Mutational analysis of a minibinder designed against a PA2169 family protein

The target was a PA2169 family four-helix-bundle protein from a Chloroflexaceae bacterium, possibly a single domain of it. The starting design was a 68-residue minibinder.

Target sequence: MTTLQDTTVDTLHHLLMLNRDSAEAYHQAANGTQHPRIKALLLQCAEQYETFCADLETAIVRCGGTPEPGGRPLAALQRGWRNLTQVLGGQNDHAIVQACKYSEQQAVYAYQDALDQDPPLPAEIRLLLTRHYMHVQDALEKITAMEVATGH

Starting binder sequence: DDERERRRRQLLEIAREALAVIREAIRAARDDDDDDDDGFNRYDASYAINWGLFIIVVVLAALRRLDQ

Predicted structure:
């Protein structure tokens, strides 16, 4: 039978993996836009996810786990992104913001799942994840407003 | 008109390639049990799937704008 400690570490690793992927996606999205306000928002989100990664790594260690390394970049996807930005020719802000909104919605769902899991996470971990969740919801609101602004 | 169709083909090709990478990542993760740090692990698969999906969402949004 898996212990609560093992279940907690597994959940934290899943969120760590998601937060690493999100940070990278936001950095790539920021590099794909020339709009200063959009770039600043996307970089702010990337930094937020990097902070969350640090929190999660610390929590994993405190729970007796070892943070695993992140995934490695794939050249094929890096080429795909470069080709995409070339085809869009700088007319990509709305599409990029829409993709970021999708990513934030997935983060909201992931945090909800972790906070709703059975057996429940330890109280200290739930508190940490609740703080992350509030910030992810705030980011989603900001990105949704930017989506509306770029869609007109 | 010809430019619109060329862009559509380019966008669809990018999405097709991203899907192929995602499909291979899923296959590799399911076939491979436990690799040392040098292999293609579940974190590599997660990264490939998530970033591949991100690219596809951008493509779909761009195609929608192109068709308006």
């Amino acid at each position: 039978m898996t212990t609560l400690q093992d279940t907690t570490v597994d959940t934290l690793h899943h969120l760590l993996m998601l937060n690493r992927d999100s940070a990278e996606a936001y950095h790539q999205a920021a590099n794909g836009t020339q709009h200063p306000r959009i770039k600043a928002l996307l970089l702010q989100c990337a930094e937020q996810y990097e902070t969350f990664c640090a929190d999660l790594e610390t929590a994993i260690v405190r729970c007796g786990g070892t943070p695993e390394p992140g995934g490695r970049p794939l050249a094929a996807l890096q080429r795909g992104w470069r080709n995409l930005t070339q085809v869009l020719g700088g007319q990509n802000d709305h599409a990029i913001v829409q993709a970021c909104k999708y990513s934030e919605q997935q983060a909201v769902y992931a945090y909800q799942d972790a906070l709703d899991q059975d057996p429940p996470l330890p109280a200290e971990i739930r508190l940490l994840l609740t703080r992350h969740y509030m910030h992810v919801q705030d980011a989603l609101e900001k990105i949704t407003a930017m989506e509306v602004a770029t869609g007109h | 008109d010809d430019e619109r169709e060329r862009r559509r083909r380019q966008l669809l090709e990018i999405a097709r390639e991203a899907l192929a990478v995602i499909r291979e990542a899923i296959r590799a993760a399911r076939d491979d049990d436990d690799d040392d740090d040098d292999g293609f692990n579940r974190y590599d698969a997660s990264y490939a799937i998530n970033w591949g999906l991100f690219i596809i969402v951008v493509v779909l949004a761009a195609l929608r704008r192109l068709d308006q």

The site comprised a largely nonpolar helical surface around target Leu77, Trp81, Leu84 and Ala99, adjoining a more polar region formed by Asp21, Glu24 and the loop from Glu68 to Leu74. The binder's second helix ran along both, while its first helix met target Leu77, Asn83, Leu84 and Val87.

All structures were computed, and every effect was inferred by comparing predicted interfaces, with nothing measured. Mutations refer to the binder, and each variant was compared with its parent, the best design up to that point.

(1) p.Asp44Glu, in the second helix, was predicted to make binding weaker. Asp44 had rested against target Arg72, forming a salt bridge with its side chain and a hydrogen bond with its backbone, whereas Glu44 held no steady contact. Hydrogen bonds from binder Gly39, Tyr43 and Ser46 to target Arg72, Glu68 and Asp21, respectively, also disappeared. Preserving the charge evidently did not preserve the local geometry, and the parent was retained.

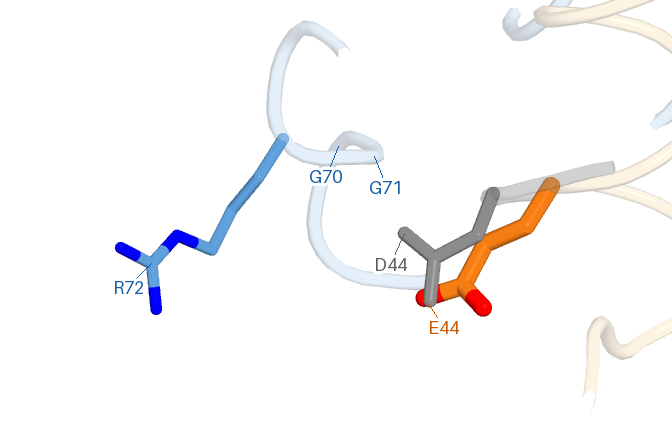
Position 44 in p.Asp44Glu beside target Gly70, Gly71 and Arg72, with the old side chain gray, the new one orange and target residues blue. These views use one predicted model apiece and draw its polar contacts as dashes; the description keeps to bonds found in a majority of the models.

(2) The p.Ile14Ala variant bound the target worse in the model. Ile14, in the first helix, had packed against target Asn83 and Leu84, and alanine kept neither contact. A methyl group was probably too short to span the gap between the helices. Ile14 was kept.

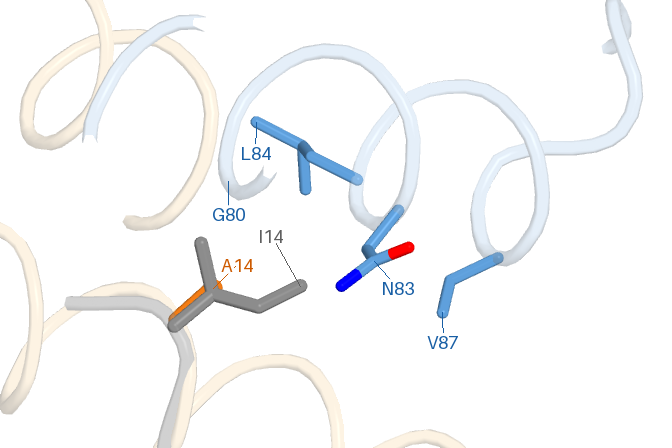
The p.Ile14Ala substitution with target Gly80, Asn83, Leu84 and Val87.

(3) p.Asp38Gly was expected to leave binding essentially as it was. This loop residue only grazed target Arg72, whether as aspartate or glycine, suggesting that its carboxylate contributed little despite the nearby positive charge. The mutation was not adopted.

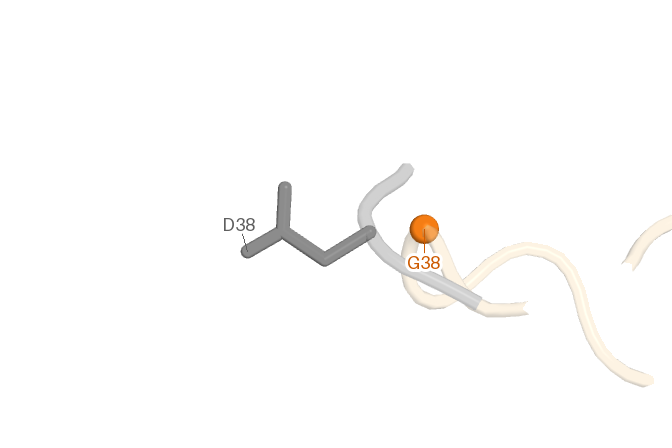
The p.Asp38Gly site, with the old binder overlaid on the new pose and no target residue near enough to be drawn.

(4) When p.Gly39Glu was modeled, it appeared to leave binding unaffected. Both residues formed a backbone hydrogen bond to target Arg72. A main-chain interaction needs no particular side chain, which probably explained the tolerance of this loop position. The parent was unchanged.

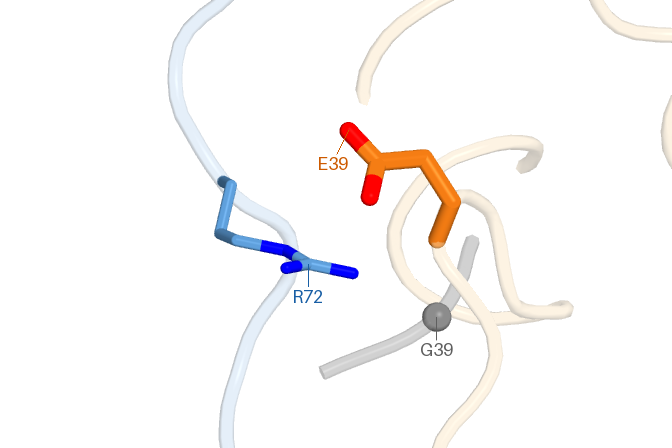
The p.Gly39Glu substitution beside target Arg72.

(5) In the calculations, p.Leu53Thr appeared to boost binding. Leu53, in the second helix, had no steady partner, and Thr53 merely brushed target Tyr102. Elsewhere, binder Tyr43 exchanged its hydrogen bond to target Glu68 for one to His13 and packed against Leu16 and Arg20, while binder Val58 lost contact with target Trp81. The small, polar threonine may have allowed the helix to settle differently, but its own contact hardly explained the gain. This variant became the parent.

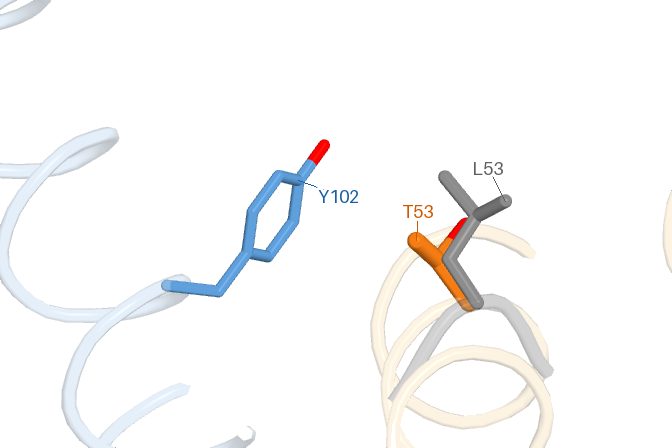
The p.Leu53Thr substitution near target Tyr102.

(6) The predicted interface after p.Val21Leu and p.Arg42Tyr was plausibly less stable. Leu21, in the first helix, added target Ala76 to the Leu77 contact made by valine. Tyr42, in the second, kept arginine's contact with target Met17 but not with His13, and binder Tyr43 lost its newly acquired partners. The decline could not be assigned to either mutation, and neither was kept.

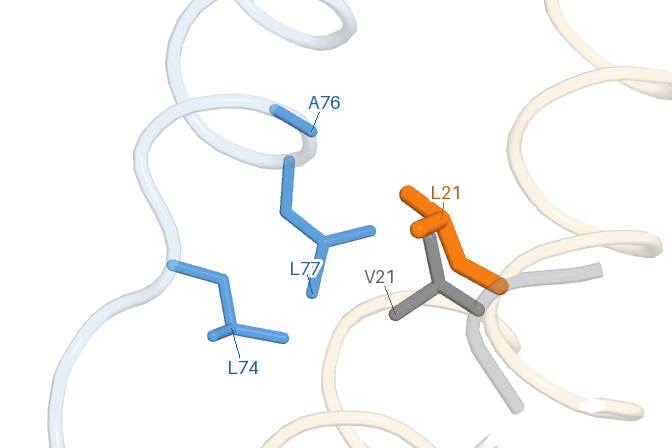
The p.Val21Leu substitution with target Leu74, Ala76 and Leu77.

(7) p.Ser46Tyr made the computed binding weaker. Ser46, in the second helix, had packed against target Met17 and hydrogen-bonded to Asp21, whereas tyrosine gave up both and lay against His14. Binder Tyr43 also switched back from target His13, Leu16 and Arg20 to Glu68. The ring was probably too large to place its hydroxyl where that of serine had been. Ser46 was retained.

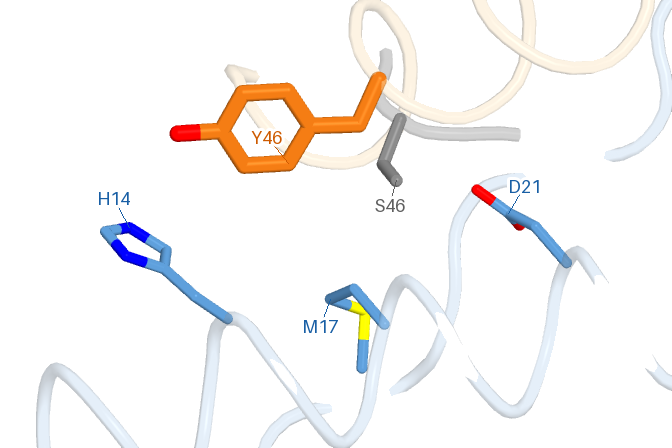
The p.Ser46Tyr substitution with target His14, Met17 and Asp21.

(8) The p.Leu11Tyr variant was predicted to bind the target worse. Leu11, in the first helix, had touched target Val87, and tyrosine reached Leu84 and Leu88 as well. However, binder Tyr43 again lost target His13, Leu16 and Arg20. The bulkier ring may have shifted the binder enough to offset its wider contact, and it was not carried forward.

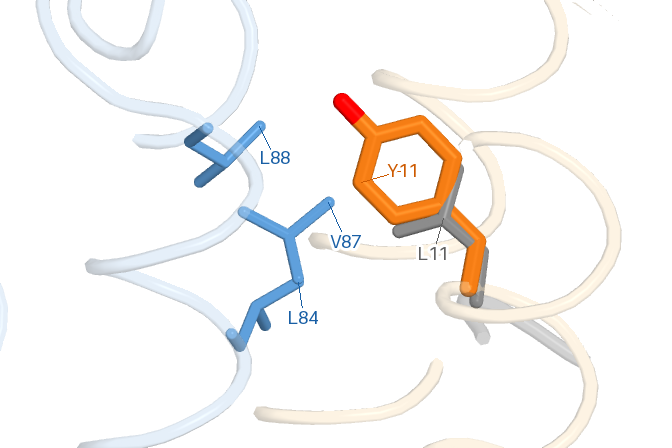
The p.Leu11Tyr substitution with target Leu84, Val87 and Leu88.

(9) Together, p.Tyr47Gln and p.Arg65Glu, both in the second helix, were expected to improve binding. Tyr47 had packed against target Glu24, Arg72 and Pro73, while Gln47 lay against Glu24 and Gly71. Glu65 rested on target His94, which arginine had by then only skimmed. Binder Val58 regained target Trp81, and Tyr43 traded His13, Leu16 and Arg20 for its hydrogen bond to Glu68. A flexible amide may have suited the polar loop edge, and a carboxylate the histidine, but the contributions were not separated. Both mutations entered the parent.

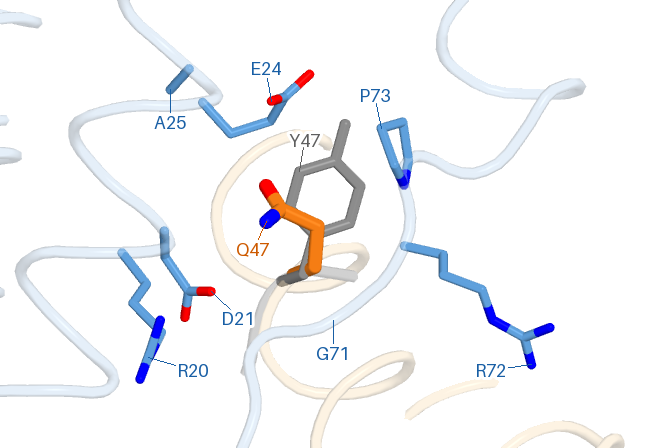
The p.Tyr47Gln substitution amid target Asp21, Glu24, Gly71, Arg72 and Pro73.

(10) The modeled p.Gln10Ala mutation appeared to leave binding to the target unaffected. Alanine packed against target Val87 as glutamine had, implying that the amide at this first-helix position was dispensable. The parent was retained.

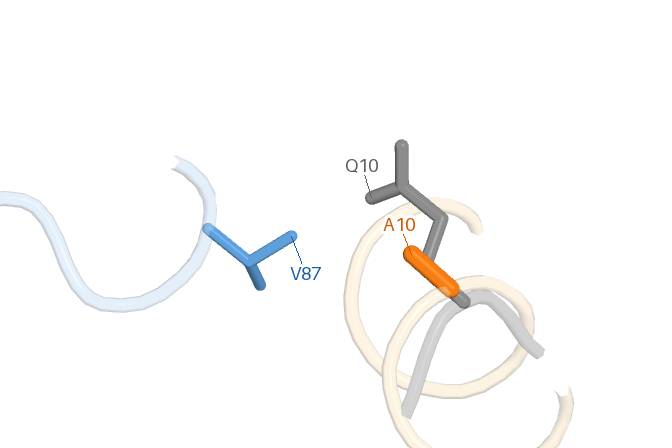
The p.Gln10Ala substitution beside target Val87.

(11) According to the prediction, p.Ala18Lys severely compromised binding. Ala18, in the first helix, had lain just within reach of target Leu77, and with lysine the binder could no longer be placed with confidence. A long, charged side chain probably could not fit against this nonpolar surface, although no reliable contacts were available to show it. Ala18 was kept.

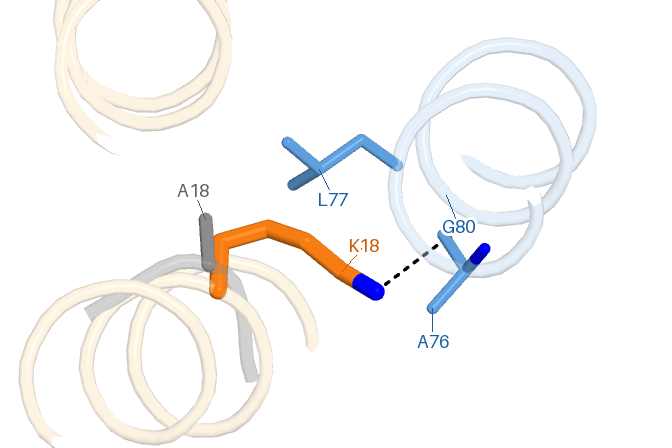
The p.Ala18Lys substitution with target Ala76, Leu77 and Gly80.

(12) After p.Phe54Tyr, the computed interface was plausibly far less stable. Phe54, midway along the second helix, had nestled among target Ala29, Trp81, Ala99 and Cys100, of which tyrosine kept only Trp81 and Ala99. Binder Gln47 gained a hydrogen bond to target Asp21, but Arg42 lost a salt bridge and Tyr43 a hydrogen bond, both to target Glu68. The nonpolar pocket apparently lacked space or a partner for the added hydroxyl, displacing the helix. Phe54 was retained.

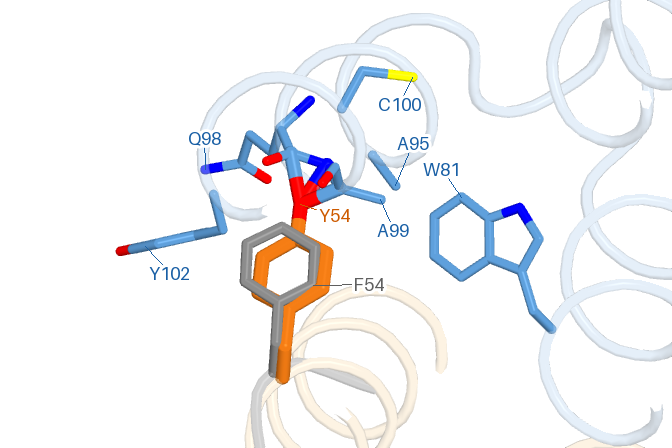
The p.Phe54Tyr substitution, with the old binder overlaid on the new pose, among target Trp81, Ala95, Gln98, Ala99, Cys100 and Tyr102.

(13) Combining p.Tyr43Ser with p.Ser46Tyr made predicted binding weaker. Tyr43 had packed against target Met17, Glu68 and Pro69 and hydrogen-bonded to Glu68, whereas Ser43 offered only a hydrogen bond to the Pro69 backbone. Tyr46 touched target His14 and Met17 but lacked the bond to Asp21. Because p.Ser46Tyr alone had been unfavorable in an earlier parent, the effect of Ser43 remained unresolved. Neither mutation was kept.

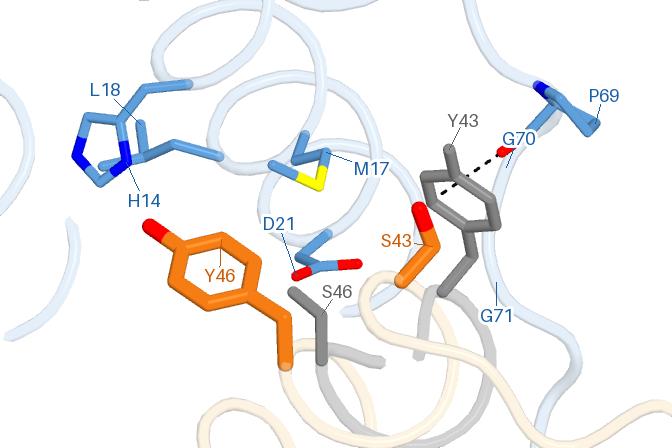
The p.Tyr43Ser and p.Ser46Tyr substitutions with target His14, Met17, Asp21 and Pro69.

(14) The variant carrying p.Ser46Gln and p.Glu65Thr bound the target far worse in the model. Gln46 made only glancing contact with target Met17 and Asp21, without serine's hydrogen bond, and Thr65 scarcely reached target His94, where glutamate had packed. The polar links from binder Arg42 and Tyr43 to target Glu68 were also lost. Loosening both ends of the helix may have caused the large decline, though neither mutation was tested alone. The parent was unchanged.

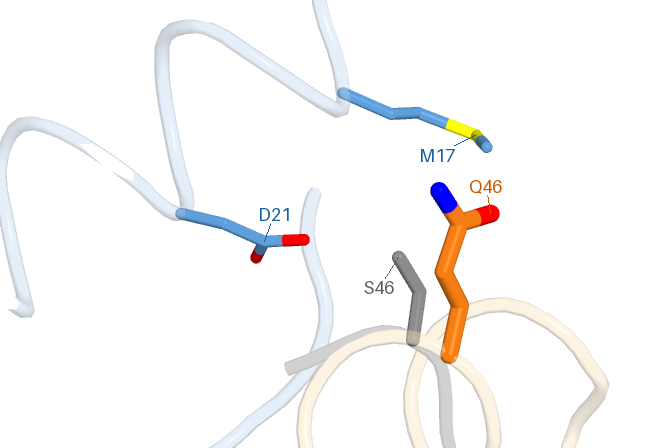
The p.Ser46Gln substitution with target Met17 and Asp21.

(15) p.Ser46Phe was expected to weaken binding. Phenylalanine packed against target His14 and Met17 but could not hydrogen-bond to Asp21. Binder Asn50 gained a bond to that aspartate, while Arg42 lost its salt bridge to target Glu68. Every larger residue tried at position 46 had forfeited serine's hydrogen bond, suggesting a need for a short donor. Ser46 was again retained.

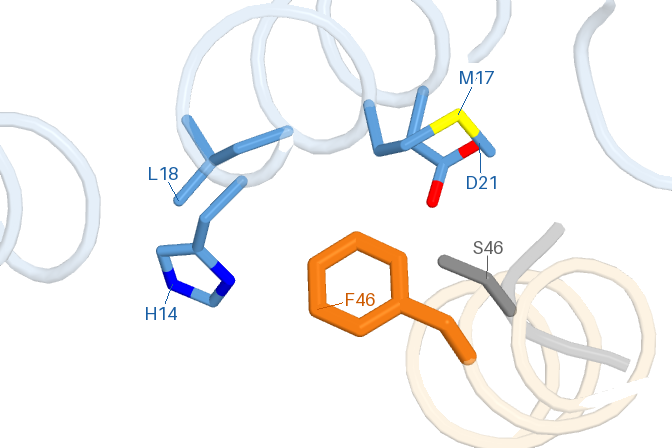
The p.Ser46Phe substitution with target His14, Met17, Leu18 and Asp21.

(16) p.Trp51Phe was modeled next and appeared to enhance binding to the target. Phe51, in the second helix, preserved tryptophan's contacts with target Ala25, Gln28, Leu77 and Trp81 and added Ala29, while binder Val58 gained target Ile96. The smaller, wholly nonpolar ring probably seated more closely in this mostly hydrophobic groove. This variant became the parent.

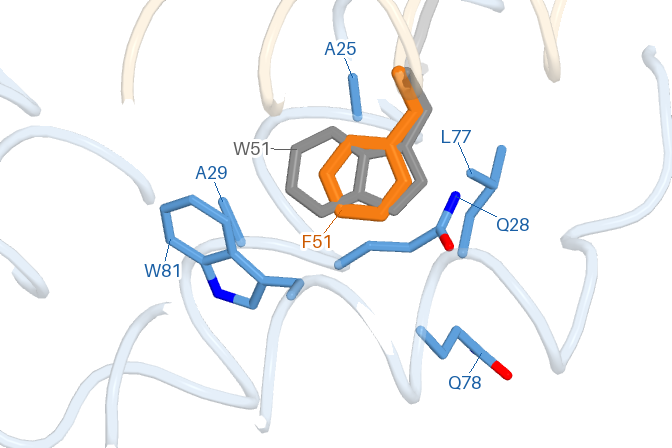
The p.Trp51Phe substitution among target Ala25, Gln28, Ala29, Leu77, Gln78 and Trp81.

(17) In the calculations, p.Asp44Gln appeared to be neutral. Glutamine lost the salt bridge to target Arg72 but kept the hydrogen bond to its backbone and packed against Gly71, Arg72 and Leu74, while binder Ala48 lost contact with Leu74. The salt bridge therefore seemed replaceable. Unlike the similarly sized glutamate tested in the starting design, glutamine can donate a side-chain hydrogen bond, which may have helped it stay on the loop. Asp44 was kept.

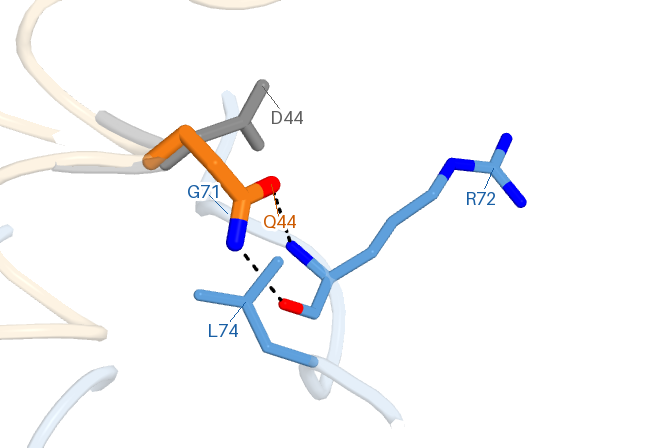
The p.Asp44Gln substitution with target Gly71, Arg72 and Leu74.

The best design overall was variant 16, carrying p.Tyr47Gln, p.Trp51Phe, p.Leu53Thr and p.Arg65Glu. It was predicted to bind far better than the starting design, and its interface was modeled with confidence.

Final binder sequence: DDERERRRRQLLEIAREALAVIREAIRAARDDDDDDDDGFNRYDASQAINFGTFIIVVVLAALRELDQ

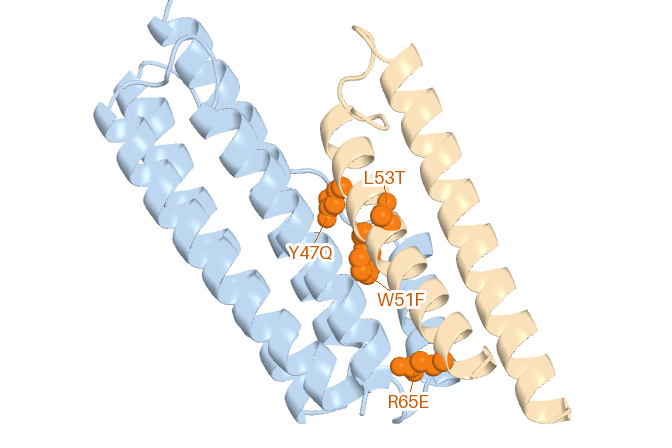
The final complex, with the target pale blue, the binder pale orange and side chains differing from the start as orange spheres.

The predictions favored a closely fitted nonpolar core, with phenylalanine at binder positions 51 and 54 against target Ala25, Ala29, Leu77, Trp81, Ala99 and Cys100, supported by binder Ile55, Val57, Val58 and Val59. In the first helix, they favored a substantial aliphatic residue at position 14, leucine over tyrosine at 11 and a small residue at 18.

At the polar end, the preferred arrangement placed binder Ser46 on target Asp21, binder Arg42 and Tyr43 on target Glu68, and aspartate or glutamine at position 44 on the backbone of target Arg72. Thr53 was favored near target Tyr102, and Gln47 and Glu65 were favored as a pair. Binder positions 10, 38 and 39 tolerated the substitutions tried. The models argued most strongly against lysine at 18, tyrosine at 54 and the combination of Gln46 with Thr65, and also against aromatic rings at 46 and glutamate at 44. Overall, they favored side chains that fitted their sites without disturbing the rest of the interface over those that simply reached more of the target.